# Mutating a minibinder against an Nmd3 N-terminal domain-containing protein

The target is the Nmd3 N-terminal domain-containing protein from Desulfurella.

Target sequence: MKTNLYAQRNERLYLKNKKYKEPTVCKICGLVFIDGIWKKTEKPKGEYFEDVCPACRRIKDNYYGGILNLKSDILKSKKDEIVNLMKNKEKESENINPLRRIGKIEVVNDSEMNVYTTFEHLAVAIGKAILRAFKGDLEIKYKEDDKVARVYWIK

Starting binder: NFEEFLEKALEFMKRVSKNSPDFENYEKLFEKKAERLKKSGSEDDYDELMDFLDMFMDDYLEYLENQQ

Structure prediction before any mutation:
Amino acid sequence: MKTNLYAQRNERLYLKNKKYKEPTVCKICGLVFIDGIWKKTEKPKGEYFEDVCPACRRIKDNYYGGILNLKSDILKSKKDEIVNLMKNKEKESENINPLRRIGKIEVVNDSEMNVYTTFEHLAVAIGKAILRAFKGDLEIKYKEDDKVARVYWIK
Amino acid sequence: NFEEFLEKALEFMKRVSKNSPDFENYEKLFEKKAERLKKSGSEDDYDELMDFLDMFMDDYLEYLENQQ
């Protein structure tokens, strides 16, 4: 019988509300878990625990909460502007909750790309920001079985 | 009344920020987005503000769970 190794993952490792010992420093991105939240701050001067934060674990394991599909011929000429818009939304979100990140951008072709975010909120925010700036059509779908926000923008 | 809703939401965020300074960035950004909406009256600004409130509530609930 083939063992489903992915079904044996401890889903608790991916939860944004996972309790860590305090203080804990993420050994990948350097975020610090203290006062019940992950924050971008200097490493503690005293003793601290080391672990991997939920955002870095999601990126490492391709366990994304948001998937944004962009499909339009304007990507041939406006790709850099769109990528800059996405990065600006990520920066705004990072200043609030540093766990919300773009984990991967996948160029499918000159007119299509996929954007994978650690948590669903950023994918939705980016999709809405692109809709506001470039118009077109936006659709947001949720599957019950995988809890992933799938955001489709077409122009 | 939507203006009352905005005032109550900001008041709540101020209370949270006083007890948990790490939420100050939420308060500051909410004020900017609310002011922008008051000036524009646009559906886009309304939607952005409501999405921002959803993100705040999600982060605040996570914070509360981690305090237990």

All structures and binding effects described here are computer predictions, not laboratory measurements.

## Step 1: Asp22Glu, Glu48Asp and Asp59Ser

These three mutations are computed to be strongly unfavorable. In the starting binder, our working design, each position forms salt bridges with the target: loop residue Asp22 with Lys39, and the third helix's Glu48 with Lys89 and Arg132 and Asp59 with Arg100. The variant cannot be placed reliably, so its contacts are unknown.

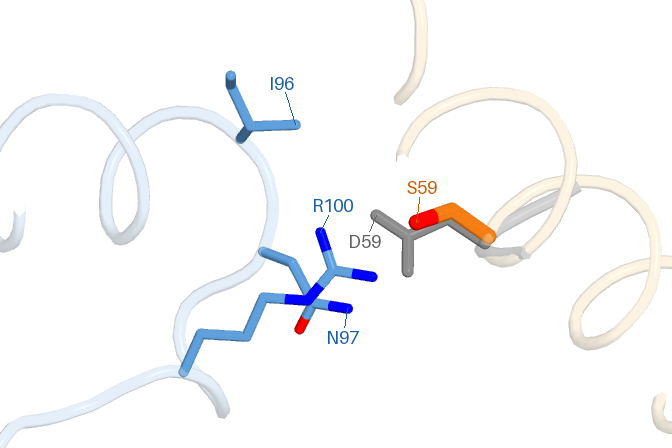
Asp59Ser on the earlier pose near target Asn97 and Arg100, with the old side chain gray, the new orange and target residues blue. These views use one predicted model apiece and draw its polar contacts as dashes; only those that persist from model to model count as bonds in the text.

## Step 2: Asp44His, Glu62Lys and Gln67Asp

The predicted effect is sharply negative. Binder Asp44 rests against target Arg132, Glu62 lies along target Lys16 and Asn17, and Gln67 only grazes the surface. A lysine at 62 might repel target Lys16, but no dependable pose emerges to check this.

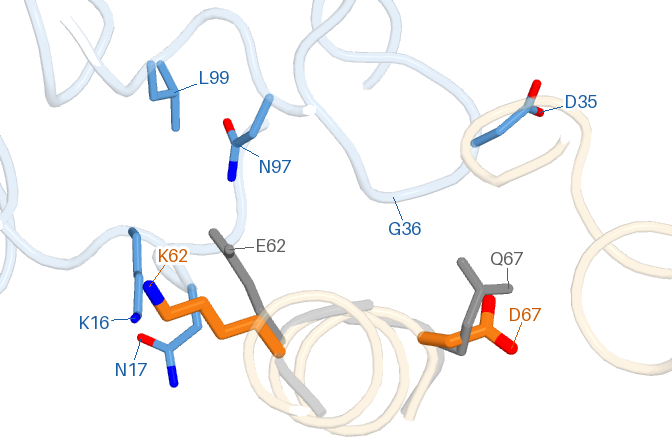
Glu62Lys and Gln67Asp on the earlier pose, near target Lys16, Asn17, Asp35 and Gly36.

## Step 3: Asn25Gln, Tyr26Phe, Asp44Ala and Asp59Asn

This set is expected to hurt badly. On the binder's second helix, Asn25 hydrogen-bonds to the backbone of target Asn95, and Tyr26 to target Arg100. Phenylalanine lacks tyrosine's hydroxyl and Asn59 is uncharged, so two links to that arginine may suffer. The variant's position is uncertain.

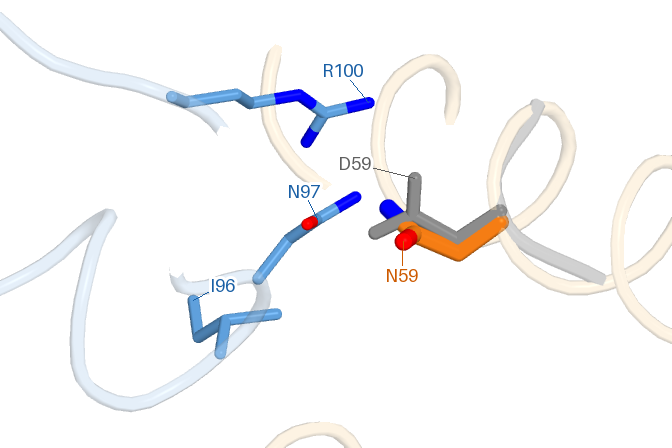
Asp59Asn on the earlier pose, beside target Asn97 and Arg100.

## Step 4: Asp44Gln, Met55Tyr, Glu62Tyr and Asn66Thr

Together, these are computed to be highly unfavorable. Binder Met55 lies against target Arg100 and His121, and Asn66 hydrogen-bonds to the backbone of target Gly36. Two bulky tyrosines could crowd the interface, though no trustworthy complex shows it.

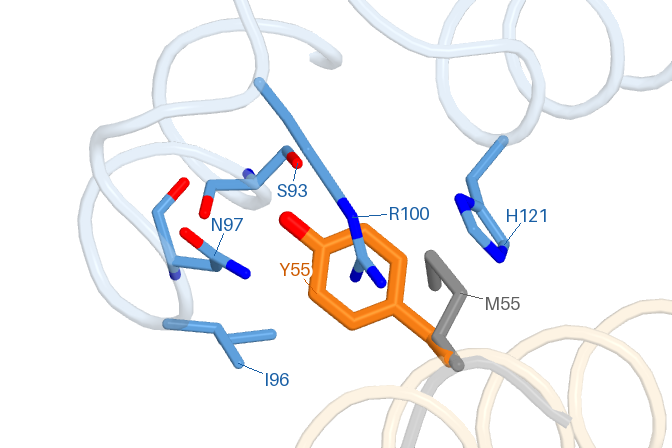
Met55Tyr on the earlier pose, near target Arg100 and His121.

## Step 5: Tyr26Phe, Met55Leu, Glu62Met and Gln68Asn

The predicted effect is strongly negative, with the binding pose unresolved. The mutations remove the binder's Tyr26 hydroxyl and put a greasy methionine where Glu62 meets polar target Lys16 and Asn17. Binder Gln68 reaches target Lys19 through its backbone, so its side chain may matter less.

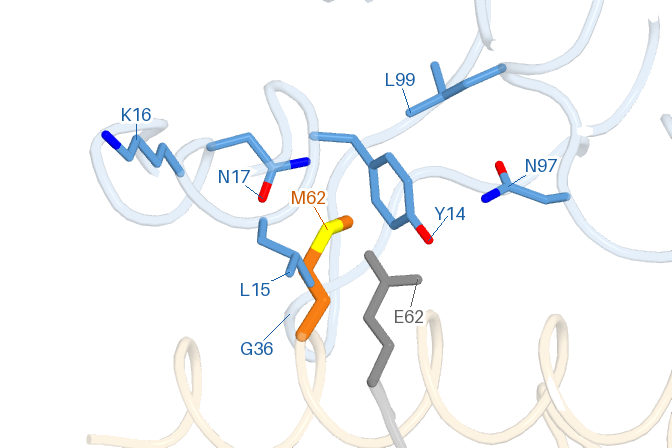
Glu62Met near target Lys16 and Asn17.

## Step 6: Asp59Gln, Glu62Asn, Glu65Gly and Asn66Glu

Expect these to hurt considerably. Binder Asp59 pairs with target Arg100, while Glu62, Glu65 and Asn66 all touch target Asn17. Glycine has no side chain to hydrogen-bond and tends to loosen helices, but without a reliable pose the cause stays open.

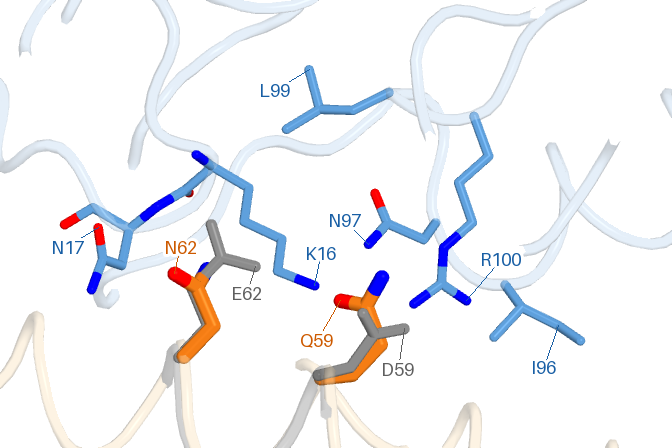
Asp59Gln and Glu62Asn on the earlier pose, near target Lys16, Asn17, Asn97 and Arg100.

## Step 7: Asn25Ser, Tyr26Thr and Asp44Glu

This trio is computed to be unfavorable. Binder Tyr26 covers target Ile96 while reaching target Arg100, and threonine is probably too short for both jobs. Serine likewise has less reach than binder Asn25. The variant's placement remains doubtful.

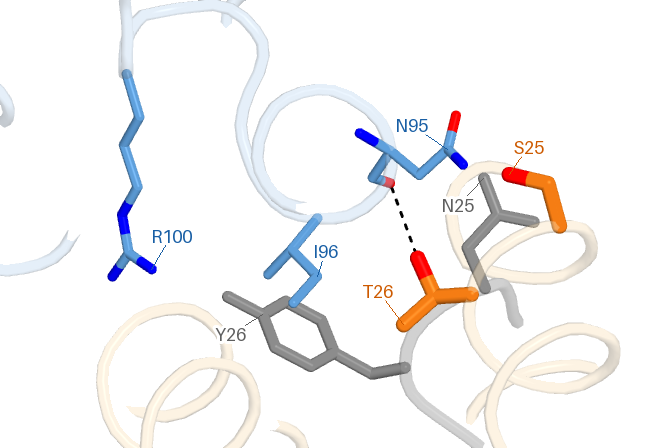
Tyr26Thr and Asn25Ser near target Asn95, Ile96 and Arg100.

## Step 8: Glu62Asn, Tyr63Ile and Gln67Tyr

Here the predicted effect is negative, so the starting binder remains the working design. The mutations take away an acid beside target Lys16 and the ring lying against target Ile37. No convincing pose reveals which loss matters, or whether the added tyrosine does.

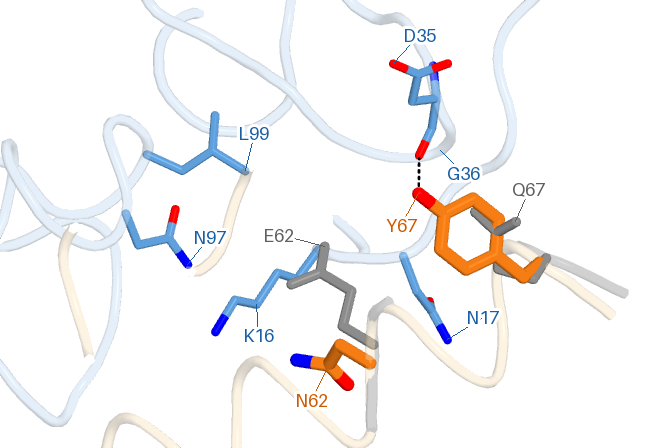
Glu62Asn and Gln67Tyr near target Lys16, Asn17, Asp35 and Gly36.

## Step 9: Asp22Glu, Met55Asp and Asp58His

This combination is computed to be strongly favorable and becomes the working design. The binder shifts on the target. Where Met55 merely touched target Arg100, Asp55 forms a salt bridge and still contacts target His121. Position 58 gives up salt bridges to target Lys16 and Arg100, but its histidine hydrogen-bonds to target Glu120 and lies against target His121 and Tyr142.

Binder Glu22 loses the bridge to target Lys39, while Asn25 and Leu29 gain contacts with target Ile96 and Asn95, respectively. Moving the acid from 58 to 55 plausibly matches the target's charges better, although no mutation is tested alone.

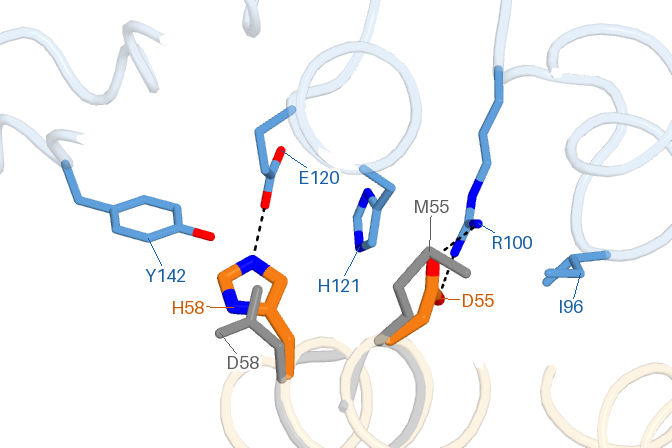
Asp58His and Met55Asp near target Arg100, Glu120, His121 and Tyr142, with the old binder laid onto the new pose.

## Step 10: Glu43Lys, Asp55Glu, His58Asp and Glu62Asp

These mutations are expected to hurt. Binder Glu55 leaves target Arg100 for Lys89, landing near the like-charged Glu92. Asp58 keeps none of the histidine's contacts, perhaps because an acid is unwelcome beside target Glu120. Binder Asp62 trades a bridge to target Lys16 for a hydrogen bond to His121, and position 43 stays off the interface.

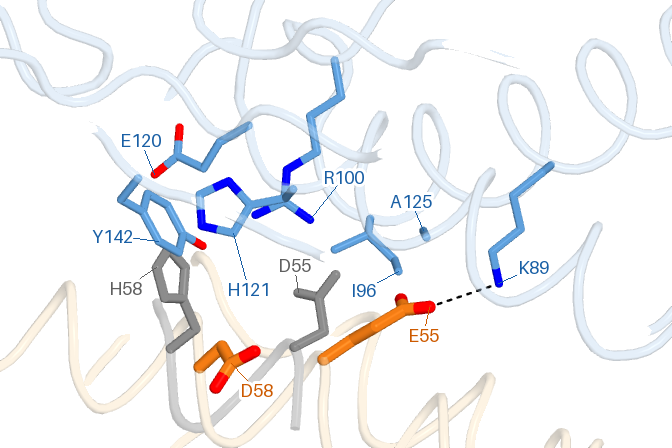
Asp55Glu and His58Asp with target Lys89, Arg100, Glu120 and Tyr142.

## Step 11: Val16Ala, Asp59Ser, Glu62Asp and Tyr63Phe

The predicted effect is positive, and all four carry forward. Binder Ser59 drops aspartate's bridges to target Lys16 and Arg100 but keeps its hydrogen bond to target His121. The shorter Asp62 still pairs with target Lys16 and, in this model, avoids target Glu120, which may ease repulsion. Binder positions 16 and 63 make no lasting contact.

Asp59Ser and Glu62Asp each appeared in an earlier unfavorable set, showing how little a group's outcome says about one member.

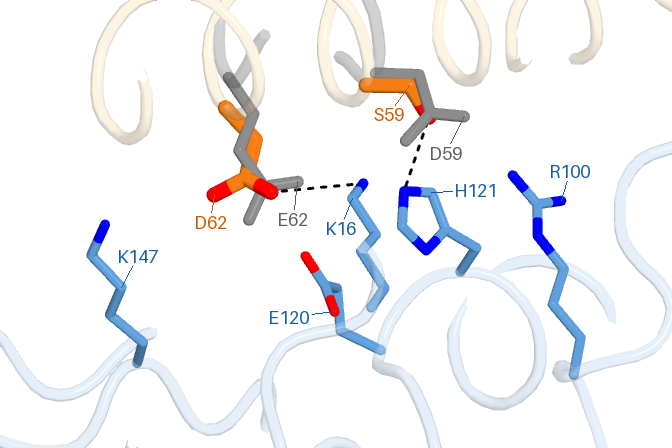
Asp59Ser and Glu62Asp near target Lys16, Arg100, Glu120 and His121.

## Step 12: Glu22Leu, Asp44Met, Asp55Glu and Ser59Met

This group is computed to be very unfavorable, and no credible pose results. Binder positions 22 and 44 only brush the target, so suspicion falls on lengthening the acid paired with target Arg100 and removing the hydroxyl bonded to target His121.

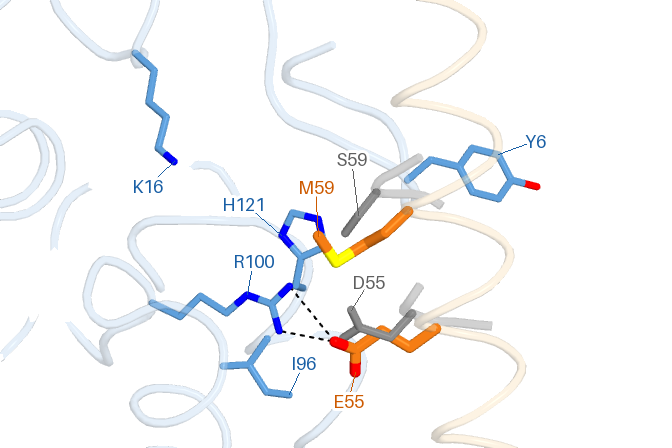
Asp55Glu and Ser59Met near target Arg100 and His121.

## Step 13: Pro21Leu, Glu48Gln, Asp55Ser and Ser59Thr

The four are expected to hurt substantially. Binder Gln48 loses its bridges to target Lys89 and Arg132, and Ser55 hardly reaches target Arg100. Binder Thr59 and Glu22 both pick up that arginine, apparently without making up for the lost charges. Leu21 keeps proline's contact with target Ile37 and swaps Gly36 for Lys39.

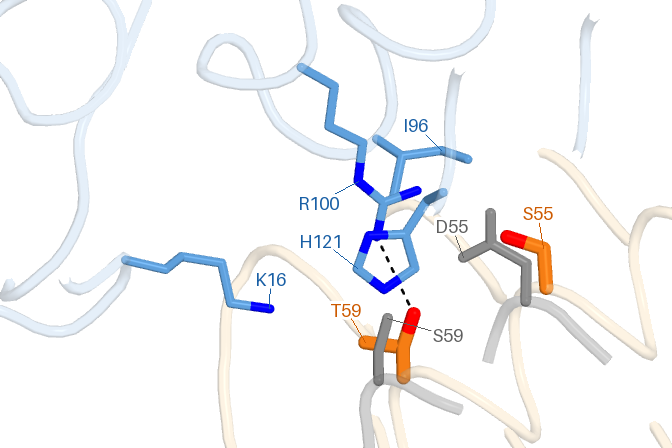
Ser59Thr and Asp55Ser near target Arg100 and His121.

## Step 14: Phe52Val, Asp55Tyr, His58Asn and Glu65Lys

A large negative effect is predicted. The set removes the binder's rings against target Ile96 and Tyr142, along with the acid facing target Arg100. Any of these could matter, but the variant has no reliable placement to tell them apart.

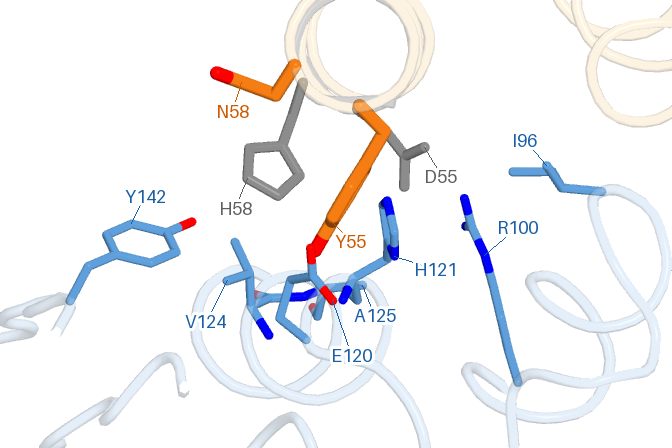
Asp55Tyr and His58Asn on the earlier pose, near target Arg100, Glu120 and Tyr142.

## Step 15: Glu22Val, Asp47Glu, Ser59Asn and Asn66Glu

These are computed to be markedly unfavorable, with an uncertain pose. Binder Asp47 touches target Arg132 and Ser59 bonds to target His121, while the other two positions contribute little or no contact. Longer side chains might fit poorly, but the contacts offer no clear explanation.

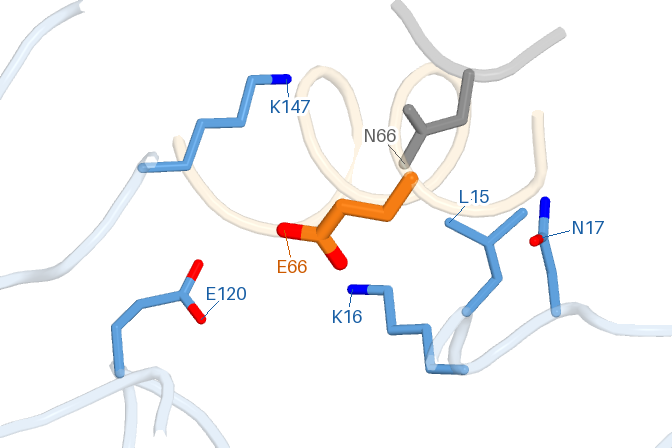
Asn66Glu on the earlier pose, near target Lys16, Glu120 and Lys147.

## Step 16: Ser17Ala, Asp44Asn, Glu65Arg and Asn66Ala

This set is expected to help and becomes the working design. Binder position 44 skims target Arg132 before and after, and the other three make no steady contact. Elsewhere, binder Glu24 gains contact with target Ile37, and Lys33 bridges to target Glu92. The benefit may be indirect, since alanine favors helices.

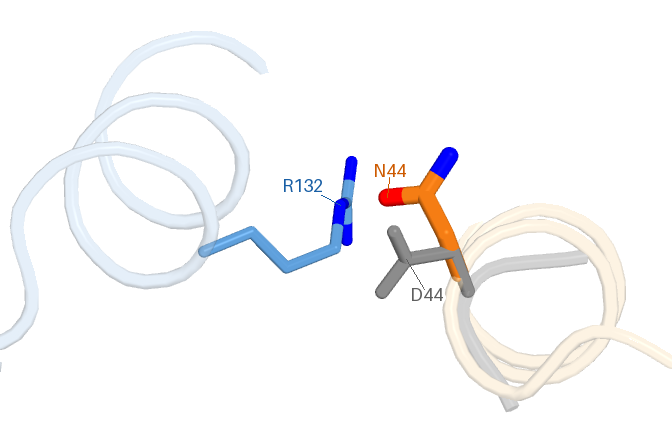
Asp44Asn beside target Arg132.

## Step 17: Glu22Gln, Asn25Lys, Glu48Asp and Arg65Leu

The predicted effect is heavily negative. Binder Gln22 loses the salt bridge that Glu22 now makes with target Lys16, and Lys25 loses asparagine's hydrogen bonds to the backbone of target Asn95 and Ile96. Neighboring binder contacts fall away too. Asp48 adds a bridge to target Lys89, apparently too little to compensate, while position 65 remains out of contact.

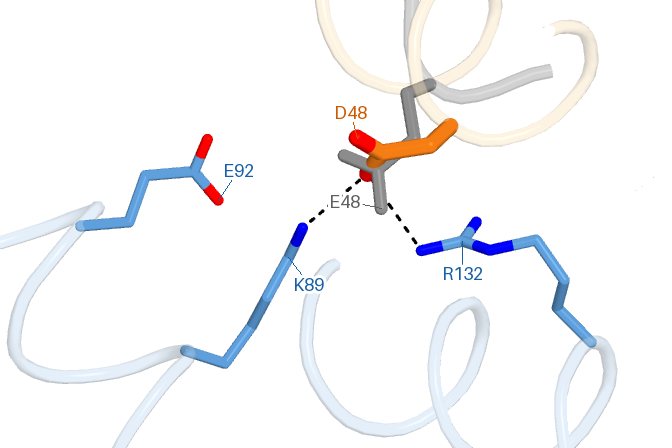
Glu48Asp among target Lys89, Glu92 and Arg132.

## Step 18: Glu24Phe, Asp51Asn and Phe52Tyr

These three are expected to hurt greatly. Binder Asn51 still touches target Lys128 but forfeits salt bridges to both it and Arg132, a plausible cost of neutralizing an acid in a basic patch. Binder Phe24 loses contact with target Ile37, while Tyr52 stays against target Ile96.

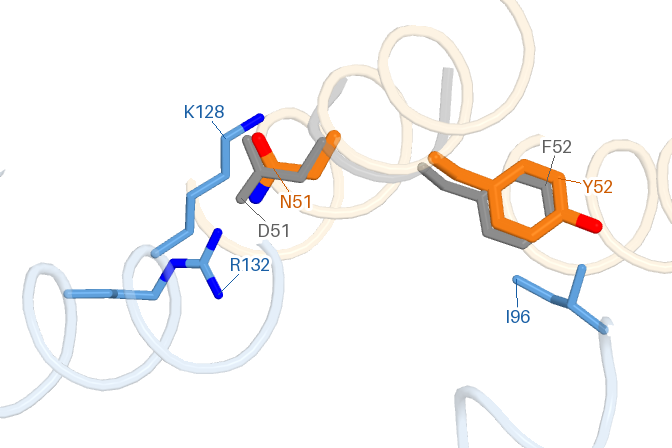
Asp51Asn and Phe52Tyr near target Ile96, Lys128 and Arg132.

## What this target wants from a binder

The best design comes from step 16 and combines the mutations of steps 9, 11 and 16. It is predicted to bind far better than the start, with a confidently modelled interface.

Final binder: NFEEFLEKALEFMKRAAKNSPEFENYEKLFEKKAERLKKSGSENDYDELMDFLDDFMHSYLDFLRAQQ

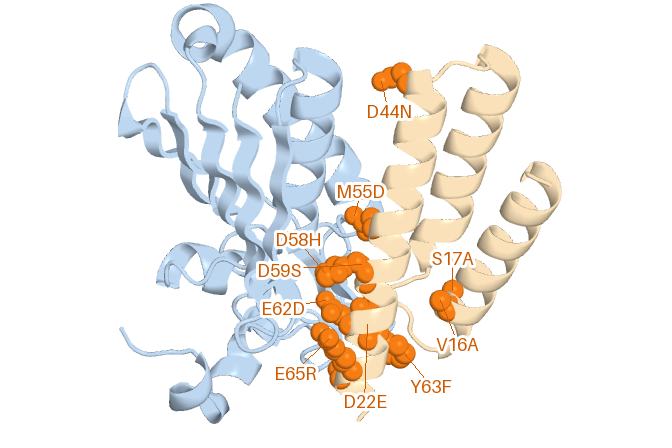
The final complex, with the target pale blue, the binder pale orange and side chains that differ from the start as orange spheres.

The predictions favor covering target Ile96 with binder Tyr26, Leu29 and Phe52, while Asn25 hydrogen-bonds to the adjacent target backbone. They also favor acids facing the target's basic residues: Asp55 at Arg100, Glu48, Asp51 and Asp54 at the Lys128 and Arg132 patch, and Glu22 at Lys16.

Acids do not suit every site. Binder His58 offers a polar ring to target Glu120 and Tyr142, the small Ser59 bonds to target His121, and Lys33 pairs with target Glu92. Two like-charge contacts persist, binder Glu48 near target Glu92 and Asp62 near target Glu120.

Because mutations always come in groups, the cautions are inferences. The predictions argue against replacing Asp55 or His58, neutralizing the acids at binder positions 48 and 51, enlarging Ser59, or giving up the hydrogen bonds of Asn25 and Tyr26.